Mutating a nanobody against the regulator of nucleoside diphosphate kinase

The target is the regulator of nucleoside diphosphate kinase from Pirellulaceae.

Target sequence: MFPPNITINKADQLRLLELLATEYKKVAGCKQHFIDLQNELRRAKLVELGQVPRDCVTMNSIVRLWDNENKESQTYTLVYPEYEDIKASRLSILSPIGTAILGSRVGDIVSWQVPIGQRHIKIEEVLYQPEREDKVA

Starting nanobody, numbered sequentially along the chain: QLQLQESGPGLVKPSETLSLTCTVSGGSMNPFLSAWGWIRQPPGKGLEWIGHIFLTGRAKYEPSLENRVTISVDTSKNQFSLKLSSVTAADTAVYYCARLDFIDGELHRGQGTLVTVSS

Modelled complex:
């Protein structure tokens, strides 16, 4: 059963598809979460920048994530890999959790595979979305 | 950079309780998207996941071991522990403690400690 189509702008879709094509050349045997992300991007609903829902996780957005098992929230910026820095709360789109949250909306429970089964988190809040904030600035 | 160190008796008699402690150093036991667990490798066999615990105290165990295993955490000491009751020779293994970091997908384990079940 496929999840609902994610919504993404065209520029990010193209940049992400190019990024994945490059990653496939680096690694014999593709990682499953890369395949999953590619499939989501291919079937994504493409919209203009102003049409992306305000509560949607987008590239370079700042999101608060809820970990129910530990009763903790943490805030991350979802970034392209060259800007990844976990200590600075910048989460790479190529990480398993990064691929899982792109296109999710506030209130969604998102799952991804880890060595010991599945993990779940909730999208608690989208604190910043460049599609909206860049127009204000 | 986190370092995990197993400690406890290397020899346990059959029917007794195997008890190990893992001490975490080089950083705090950060709760977000982390779990703290135990793995073992019996002689000549692969790694077997025993269970893990969240800092809330909620634990999950391998179903086949569930009725004999208890994992506990003490954040004030940066420690977590394993108790496996009613041991037999089949429980002889190298035991590893580990931190499961769900953000980077890494399993950060200690060096392991051999526990032999023998009379």
């Amino acid at each position: 059963m496929f999840p609902p189509n994610i919504t993404i702008n065209k520029a990010d879709q193209l940049r992400l598809l190019e990024l994945l094509a490059t990653e496939y050349k680096k690694v014999a045997g593709c990682k499953q979460h890369f395949i999953d992300l590619q499939n989501e991007l291919r079937r994504a609903k493409l919209v203009e920048l102003g049409q992306v829902p305000r509560d949607c996780v987008t590239m370079n957005s700042i999101v608060r994530l809820w970990d129910n098992e530990n009763k903790e929230s943490q805030t991350y910026t979802l970034v392209y890999p060259e800007y990844e820095d976990i200590k600075a709360s910048r989460l790479s789109i190529l990480s398993p959790i990064g691929t899982a949250i792109l296109g999710s909306r506030v209130g969604d429970i998102v799952s991804w595979q880890v060595p010991i089964g599945q993990r779940h988190i909730k999208i608690e809040e989208v604190l910043y979305q460049p599609e909206r904030e860049d127009k204000v600035a | 950079q986190l370092q995990l160190q197993e400690s406890g008796p290397g020899l346990v008699k059959p029917s007794e309780t195997l008890s190990l402690t893992c001490t975490v150093s080089g950083g705090s036991m950060n709760p977000f998207l982390s779990a703290w667990g135990w793995i073992r490798q019996p002689p000549g066999k692969g790694l077997e996941w025993i269970g893990h615990i969240f800092l809330t105290g909620r634990a999950k165990y391998e179903p086949s071991l569930e009725n004999r295993v208890t994992i506990s955490v003490d954040t004030s000491k940066n420690q977590f522990s394993l108790k496996l009751s009613s041991v037999t020779a089949a429980d002889t293994a190298v035991y590893y403690c580990a931190r499961l970091d769900f953000i980077d997908g890494e399993l950060h384990r200690g060096q392991g400690t051999l526990v032999t079940v023998s009379s």

All structures and outcomes here are computed rather than measured, so real binding may differ.

Q: What would you expect the binder mutation L33H to do to binding strength, if anything?

A: It is predicted to weaken binding greatly, so the starting design remains the incumbent, the best so far. L33 in CDR1 rests against the target's D67, W112 and I121, and polar histidine probably suits this largely hydrophobic patch poorly. The variant cannot be placed reliably, so its contacts are unknown.

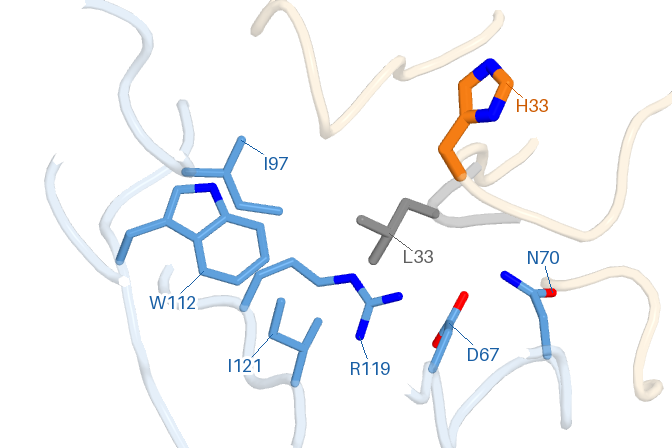
L33H laid onto the earlier design's pose, with the old side chain gray, the new one orange and target residues, including D67, W112 and I121, blue. Throughout, dashed lines are the polar contacts of just the one model drawn; a bond that most other predictions lack is treated as absent in the text.

Q: With F32L in CDR1, is binding tightened or loosened?

A: Loosened, according to the prediction. The phenylalanine lies across the target's L65, D67, E72, S73, Q74 and Y76. Leucine may fit this broad surface less well, but the variant's position is too uncertain to tell.

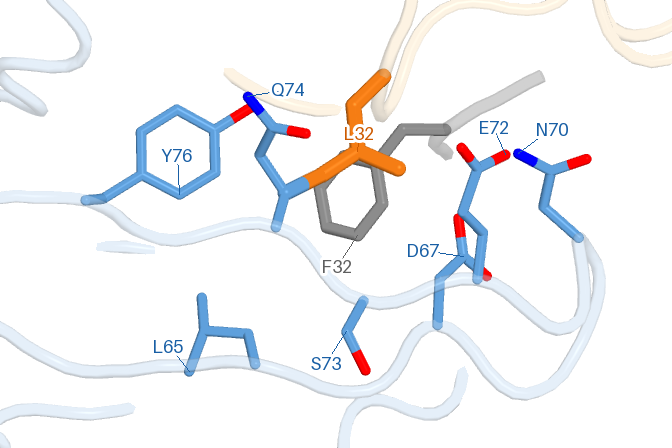
F32L among target residues including L65, Q74 and Y76.

Q: What is the expected affinity change for D104H in CDR3?

A: An increase, and this variant becomes the incumbent. Aspartate has no steady contact, whereas histidine hydrogen-bonds to the target's E84 and leans on I86. Removing a negative charge near E84 plausibly helps too. The binder's I103 also gains contact with target I97, although its P31 and L33 lose backbone hydrogen bonds.

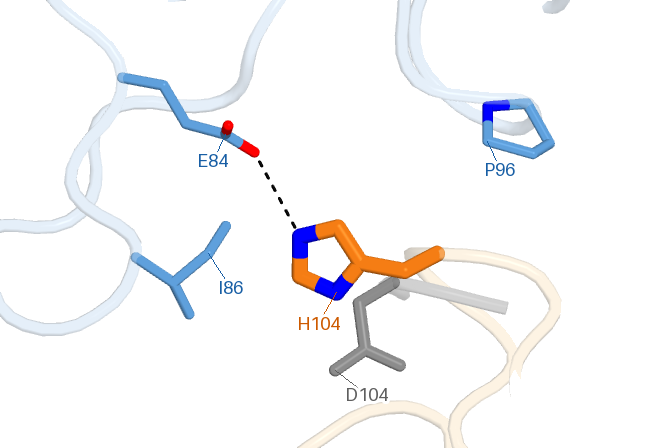
D104H with target residues E84, I86 and P96.

Q: Does T56S in CDR2 improve or worsen binding?

A: It is predicted to worsen it. Serine keeps the hydrogen bond to the backbone of target E69 but loses threonine's contact with N70 and K71. The missing methyl group may be what matters in this setting.

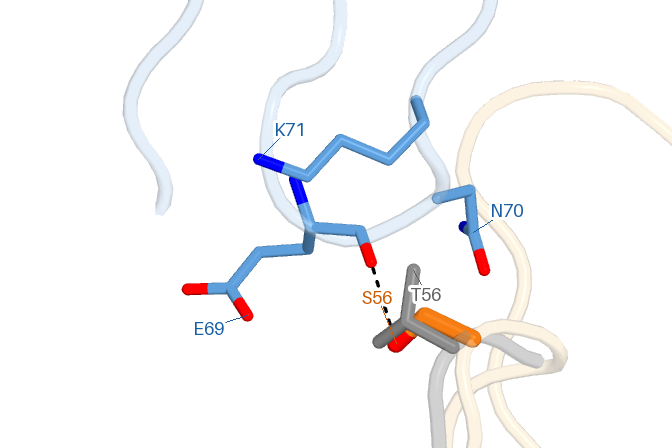
T56S with target residues E69, N70 and K71.

Q: Does T56Y reduce binding to the target?

A: Yes, predicted binding falls sharply. Tyrosine gives up threonine's contacts with target E69, N70 and K71 and only grazes E72. The binder's L55 also loses its backbone hydrogen bond to target N70, suggesting that the ring displaces the loop.

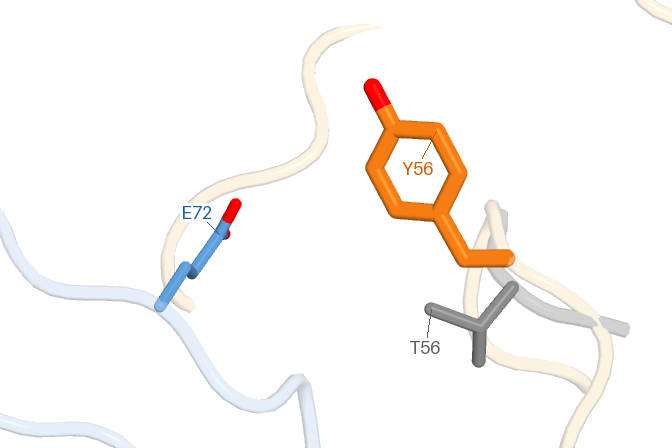
T56Y near target E72, with the old binder laid onto the new pose.

Q: Is the F32V variant predicted to be the better binder here?

A: No, it is predicted to be comparable, and the incumbent stays. Valine keeps only target Y76 from the ring's contacts, and the binder's L33 moves from its own patch to that same tyrosine. New hydrogen bonds from binder H52 and T56 to target E69 and N70 may compensate. Size alone cannot explain why valine fares better than leucine.

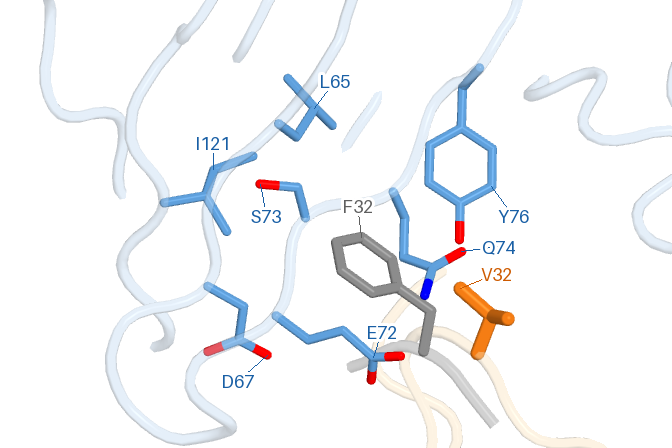
F32V among target residues including L65, Y76 and I121.

Q: What would you expect G105D in CDR3 to do to binding strength?

A: Weaken it, going by the prediction. Glycine just brushes the target's P96 and P115, while aspartate presses against both and V114. A charge probably sits badly among these nonpolar residues, and the binder's F102 also loses a backbone hydrogen bond to target W112.

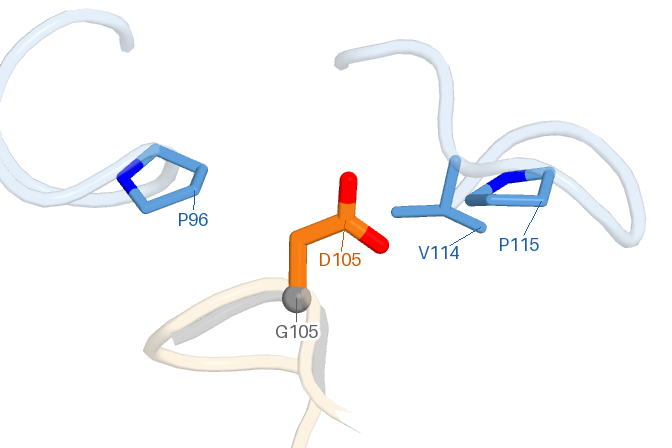
G105D with target residues P96, V114 and P115.

Q: With G105A, is binding tightened or loosened?

A: Tightened, as modelled, and G105A joins D104H in the incumbent. Alanine settles against the target's P96 and V114, apparently filling a small hydrophobic space. CDR2 contacts shift too: binder H52 and T56 gain hydrogen bonds to target E69 and N70, while binder L55 loses its backbone bond to N70.

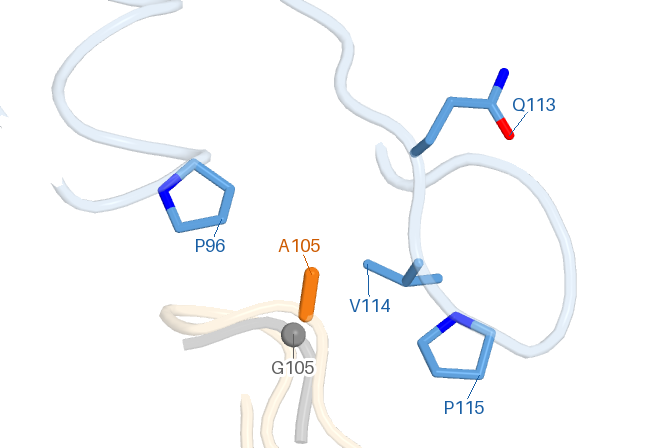
G105A with target residues P96, Q113, V114 and P115.

Q: What is the expected affinity change for the L33D variant?

A: A large decrease. Leucine's contacts with target D67, W112 and I121 vanish, leaving aspartate only a glancing touch on I86, and the binder's F32 loses part of its footing. The carboxylate is likely unwelcome beside both hydrophobic residues and the acidic D67.

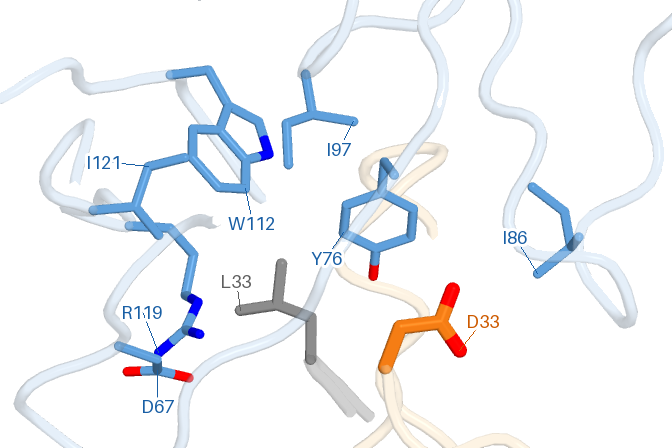
L33D among target residues including D67, I86, W112 and I121.

Q: Can you tell whether A105F improves or worsens binding?

A: It is predicted to worsen it greatly. Where alanine fits against target P96 and V114, a phenyl ring may simply be too big. No dependable arrangement of the complex emerges to confirm this.

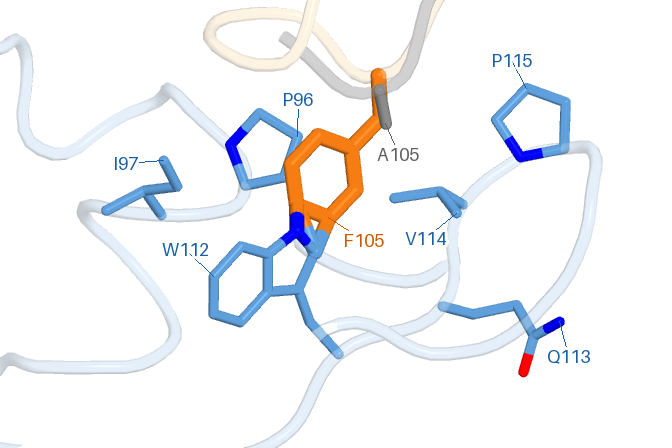
A105F among target residues including P96, W112 and V114.

Q: Does F54Y in CDR2 reduce binding to the target?

A: No, predicted binding increases, and the incumbent takes on F54Y as well. The ring still lies against target E69 and N70, and tyrosine adds hydrogen bonds to E69 and R119. The binder's K60 also gains a salt bridge with target E69. The added hydroxyl seems well matched to this charged patch.

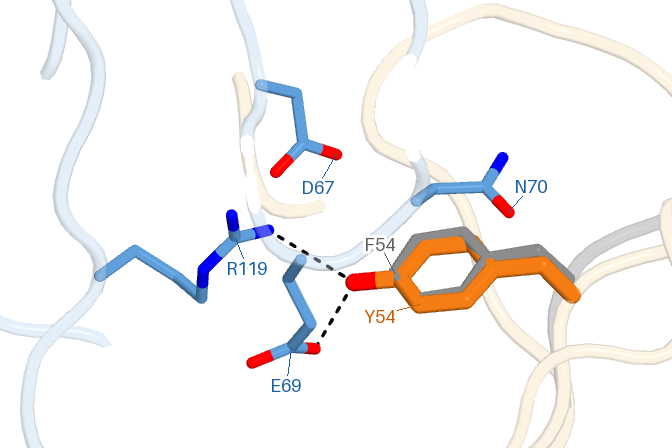
F54Y with target residues D67, E69, N70 and R119.

Q: Is the variant with F102V in CDR3 predicted to be the better binder?

A: No, it is predicted to be far worse. Valine keeps the backbone hydrogen bond to target W112 and touches W112 and R119, but loses phenylalanine's contact with V114 and I116. It is probably too short to cover that hydrophobic surface. The binder's L33 also parts from target W112.

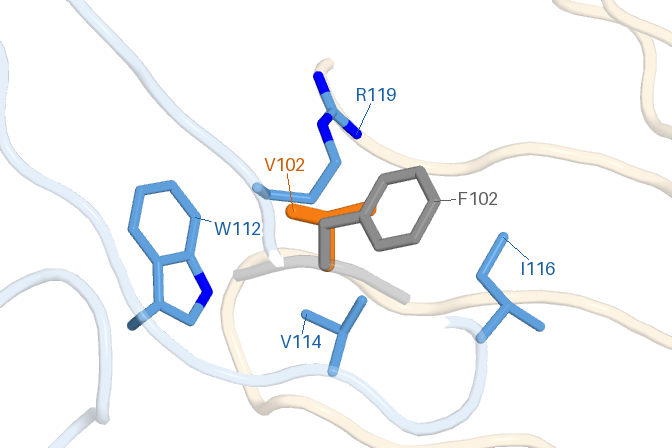
F102V with target residues W112, V114, I116 and R119.

Q: What would you expect T56K to do to binding strength, if anything?

A: Probably nothing, as predicted binding is about level, and the incumbent stays. In the incumbent, T56 now rests on target N70 and hydrogen-bonds to it, whereas lysine merely skims N70, K71 and E72. The contacts do not explain why this loss is tolerated.

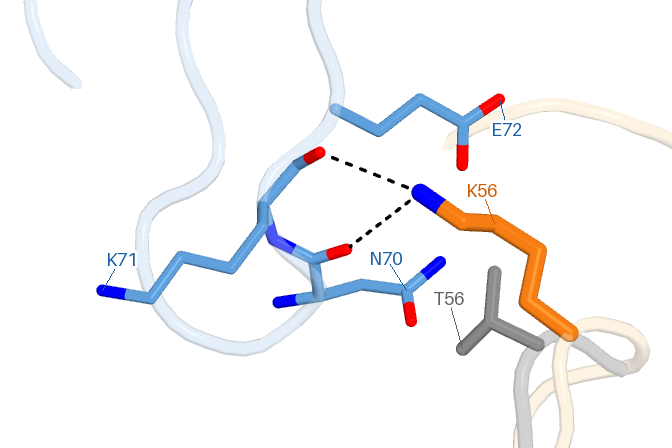
T56K with target residues N70, K71 and E72.

Q: With T56F, is binding tightened or loosened?

A: Loosened, in the computed comparison. Phenylalanine replaces the hydrogen bond to target N70 with faint contact at N70 and E72. Binder H52 and Y54 lose their hydrogen bonds to target E69, although CDR1 regains backbone bonds. As with tyrosine, a rigid ring here appears to disturb its CDR2 neighbours.

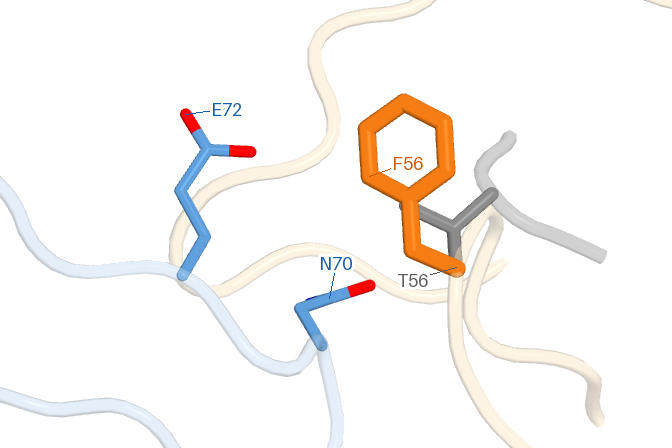
T56F with target residues N70 and E72.

Q: What is the expected affinity change for the A105I variant?

A: A steep decrease. Isoleucine keeps target P96 and V114 and adds P115, but binder H52 and Y54 lose their hydrogen bonds to target E69, and Y54 its bond to target R119. Backbone hydrogen bonds form elsewhere, which suggests that the extra bulk shifts the binder into a less favorable fit.

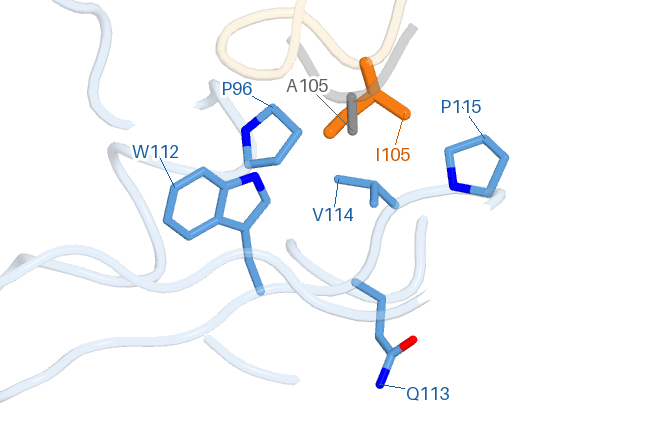
A105I among target residues including P96, V114 and P115.

Q: Does F102D improve or worsen binding?

A: It worsens predicted binding. Aspartate keeps the backbone bond to target W112 and contact with V114 and R119, but loses I116. Binder H52 and Y54 also lose their hydrogen bonds to target E69. The aspartate's new salt bridge with target R119 may be why it costs less than valine.

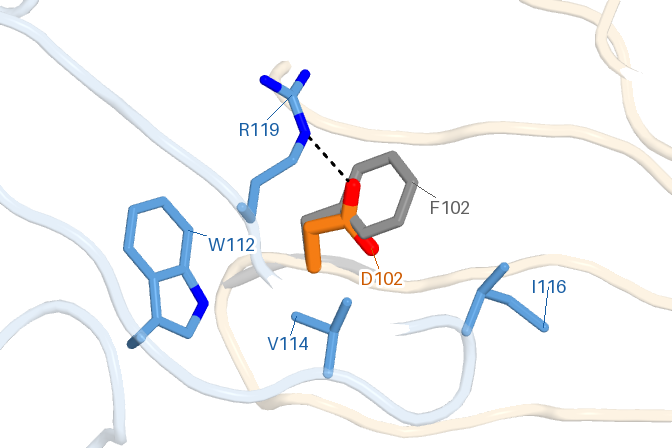
F102D with target residues W112, V114, I116 and R119.

Q: Does T56S reduce binding when the incumbent carries F54Y, D104H and G105A?

A: No, predicted binding holds, and the incumbent is kept. Serine preserves the hydrogen bond to target N70, though it no longer nestles against that residue. Threonine has no contact with target K71 to lose in this setting, which may be why the same mutation matters less than before.

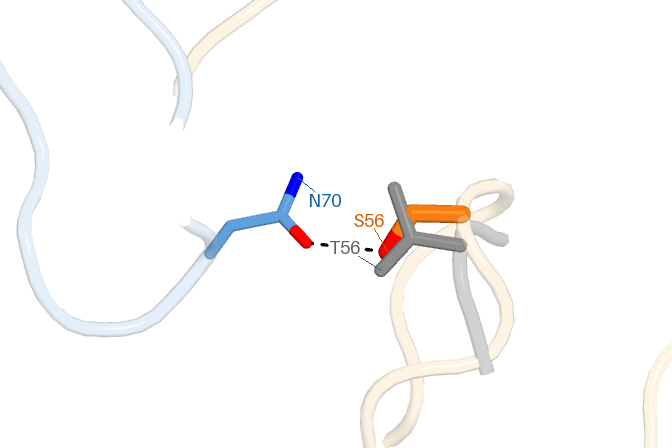
T56S beside target N70.

The best design overall carries F54Y, D104H and G105A. It is predicted to bind far better than the starting nanobody, and its interface is modelled with confidence.

Final sequence: QLQLQESGPGLVKPSETLSLTCTVSGGSMNPFLSAWGWIRQPPGKGLEWIGHIYLTGRAKYEPSLENRVTISVDTSKNQFSLKLSSVTAADTAVYYCARLDFIHAELHRGQGTLVTVSS

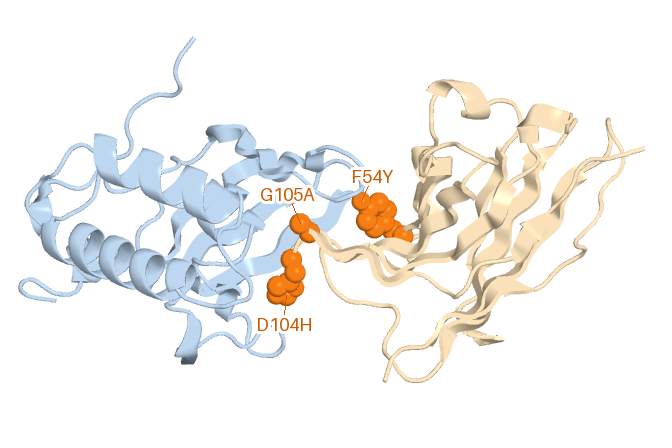
The whole final complex, with the target pale blue, the binder pale orange and the side chains from F54Y, D104H and G105A as orange spheres.

The predictions favor a binder that covers the target's hydrophobic patches: L33 against target W112 and I121, and aromatic F102 against target V114 and I116. Binder F32 spreads over the target's strands around L65 and Y76, although valine is tolerated with rearranged contacts. Binder position 105 does best with a very small nonpolar side chain, alanine, against target P96 and V114.

At the polar patches, the predictions favor hydrogen-bonding side chains: binder Y54 for target E69 and R119, supported by binder H52 and K60, and binder H104 for target E84. Threonine is the safest choice at binder position 56, beside target N70, though serine and lysine are comparable in the final setting.

On the binder, they disfavor polar or charged residues at 33, leucine at 32, aromatic rings at 56, shorter side chains at 102, and bulk or negative charge at 105, even when these add contact with the target.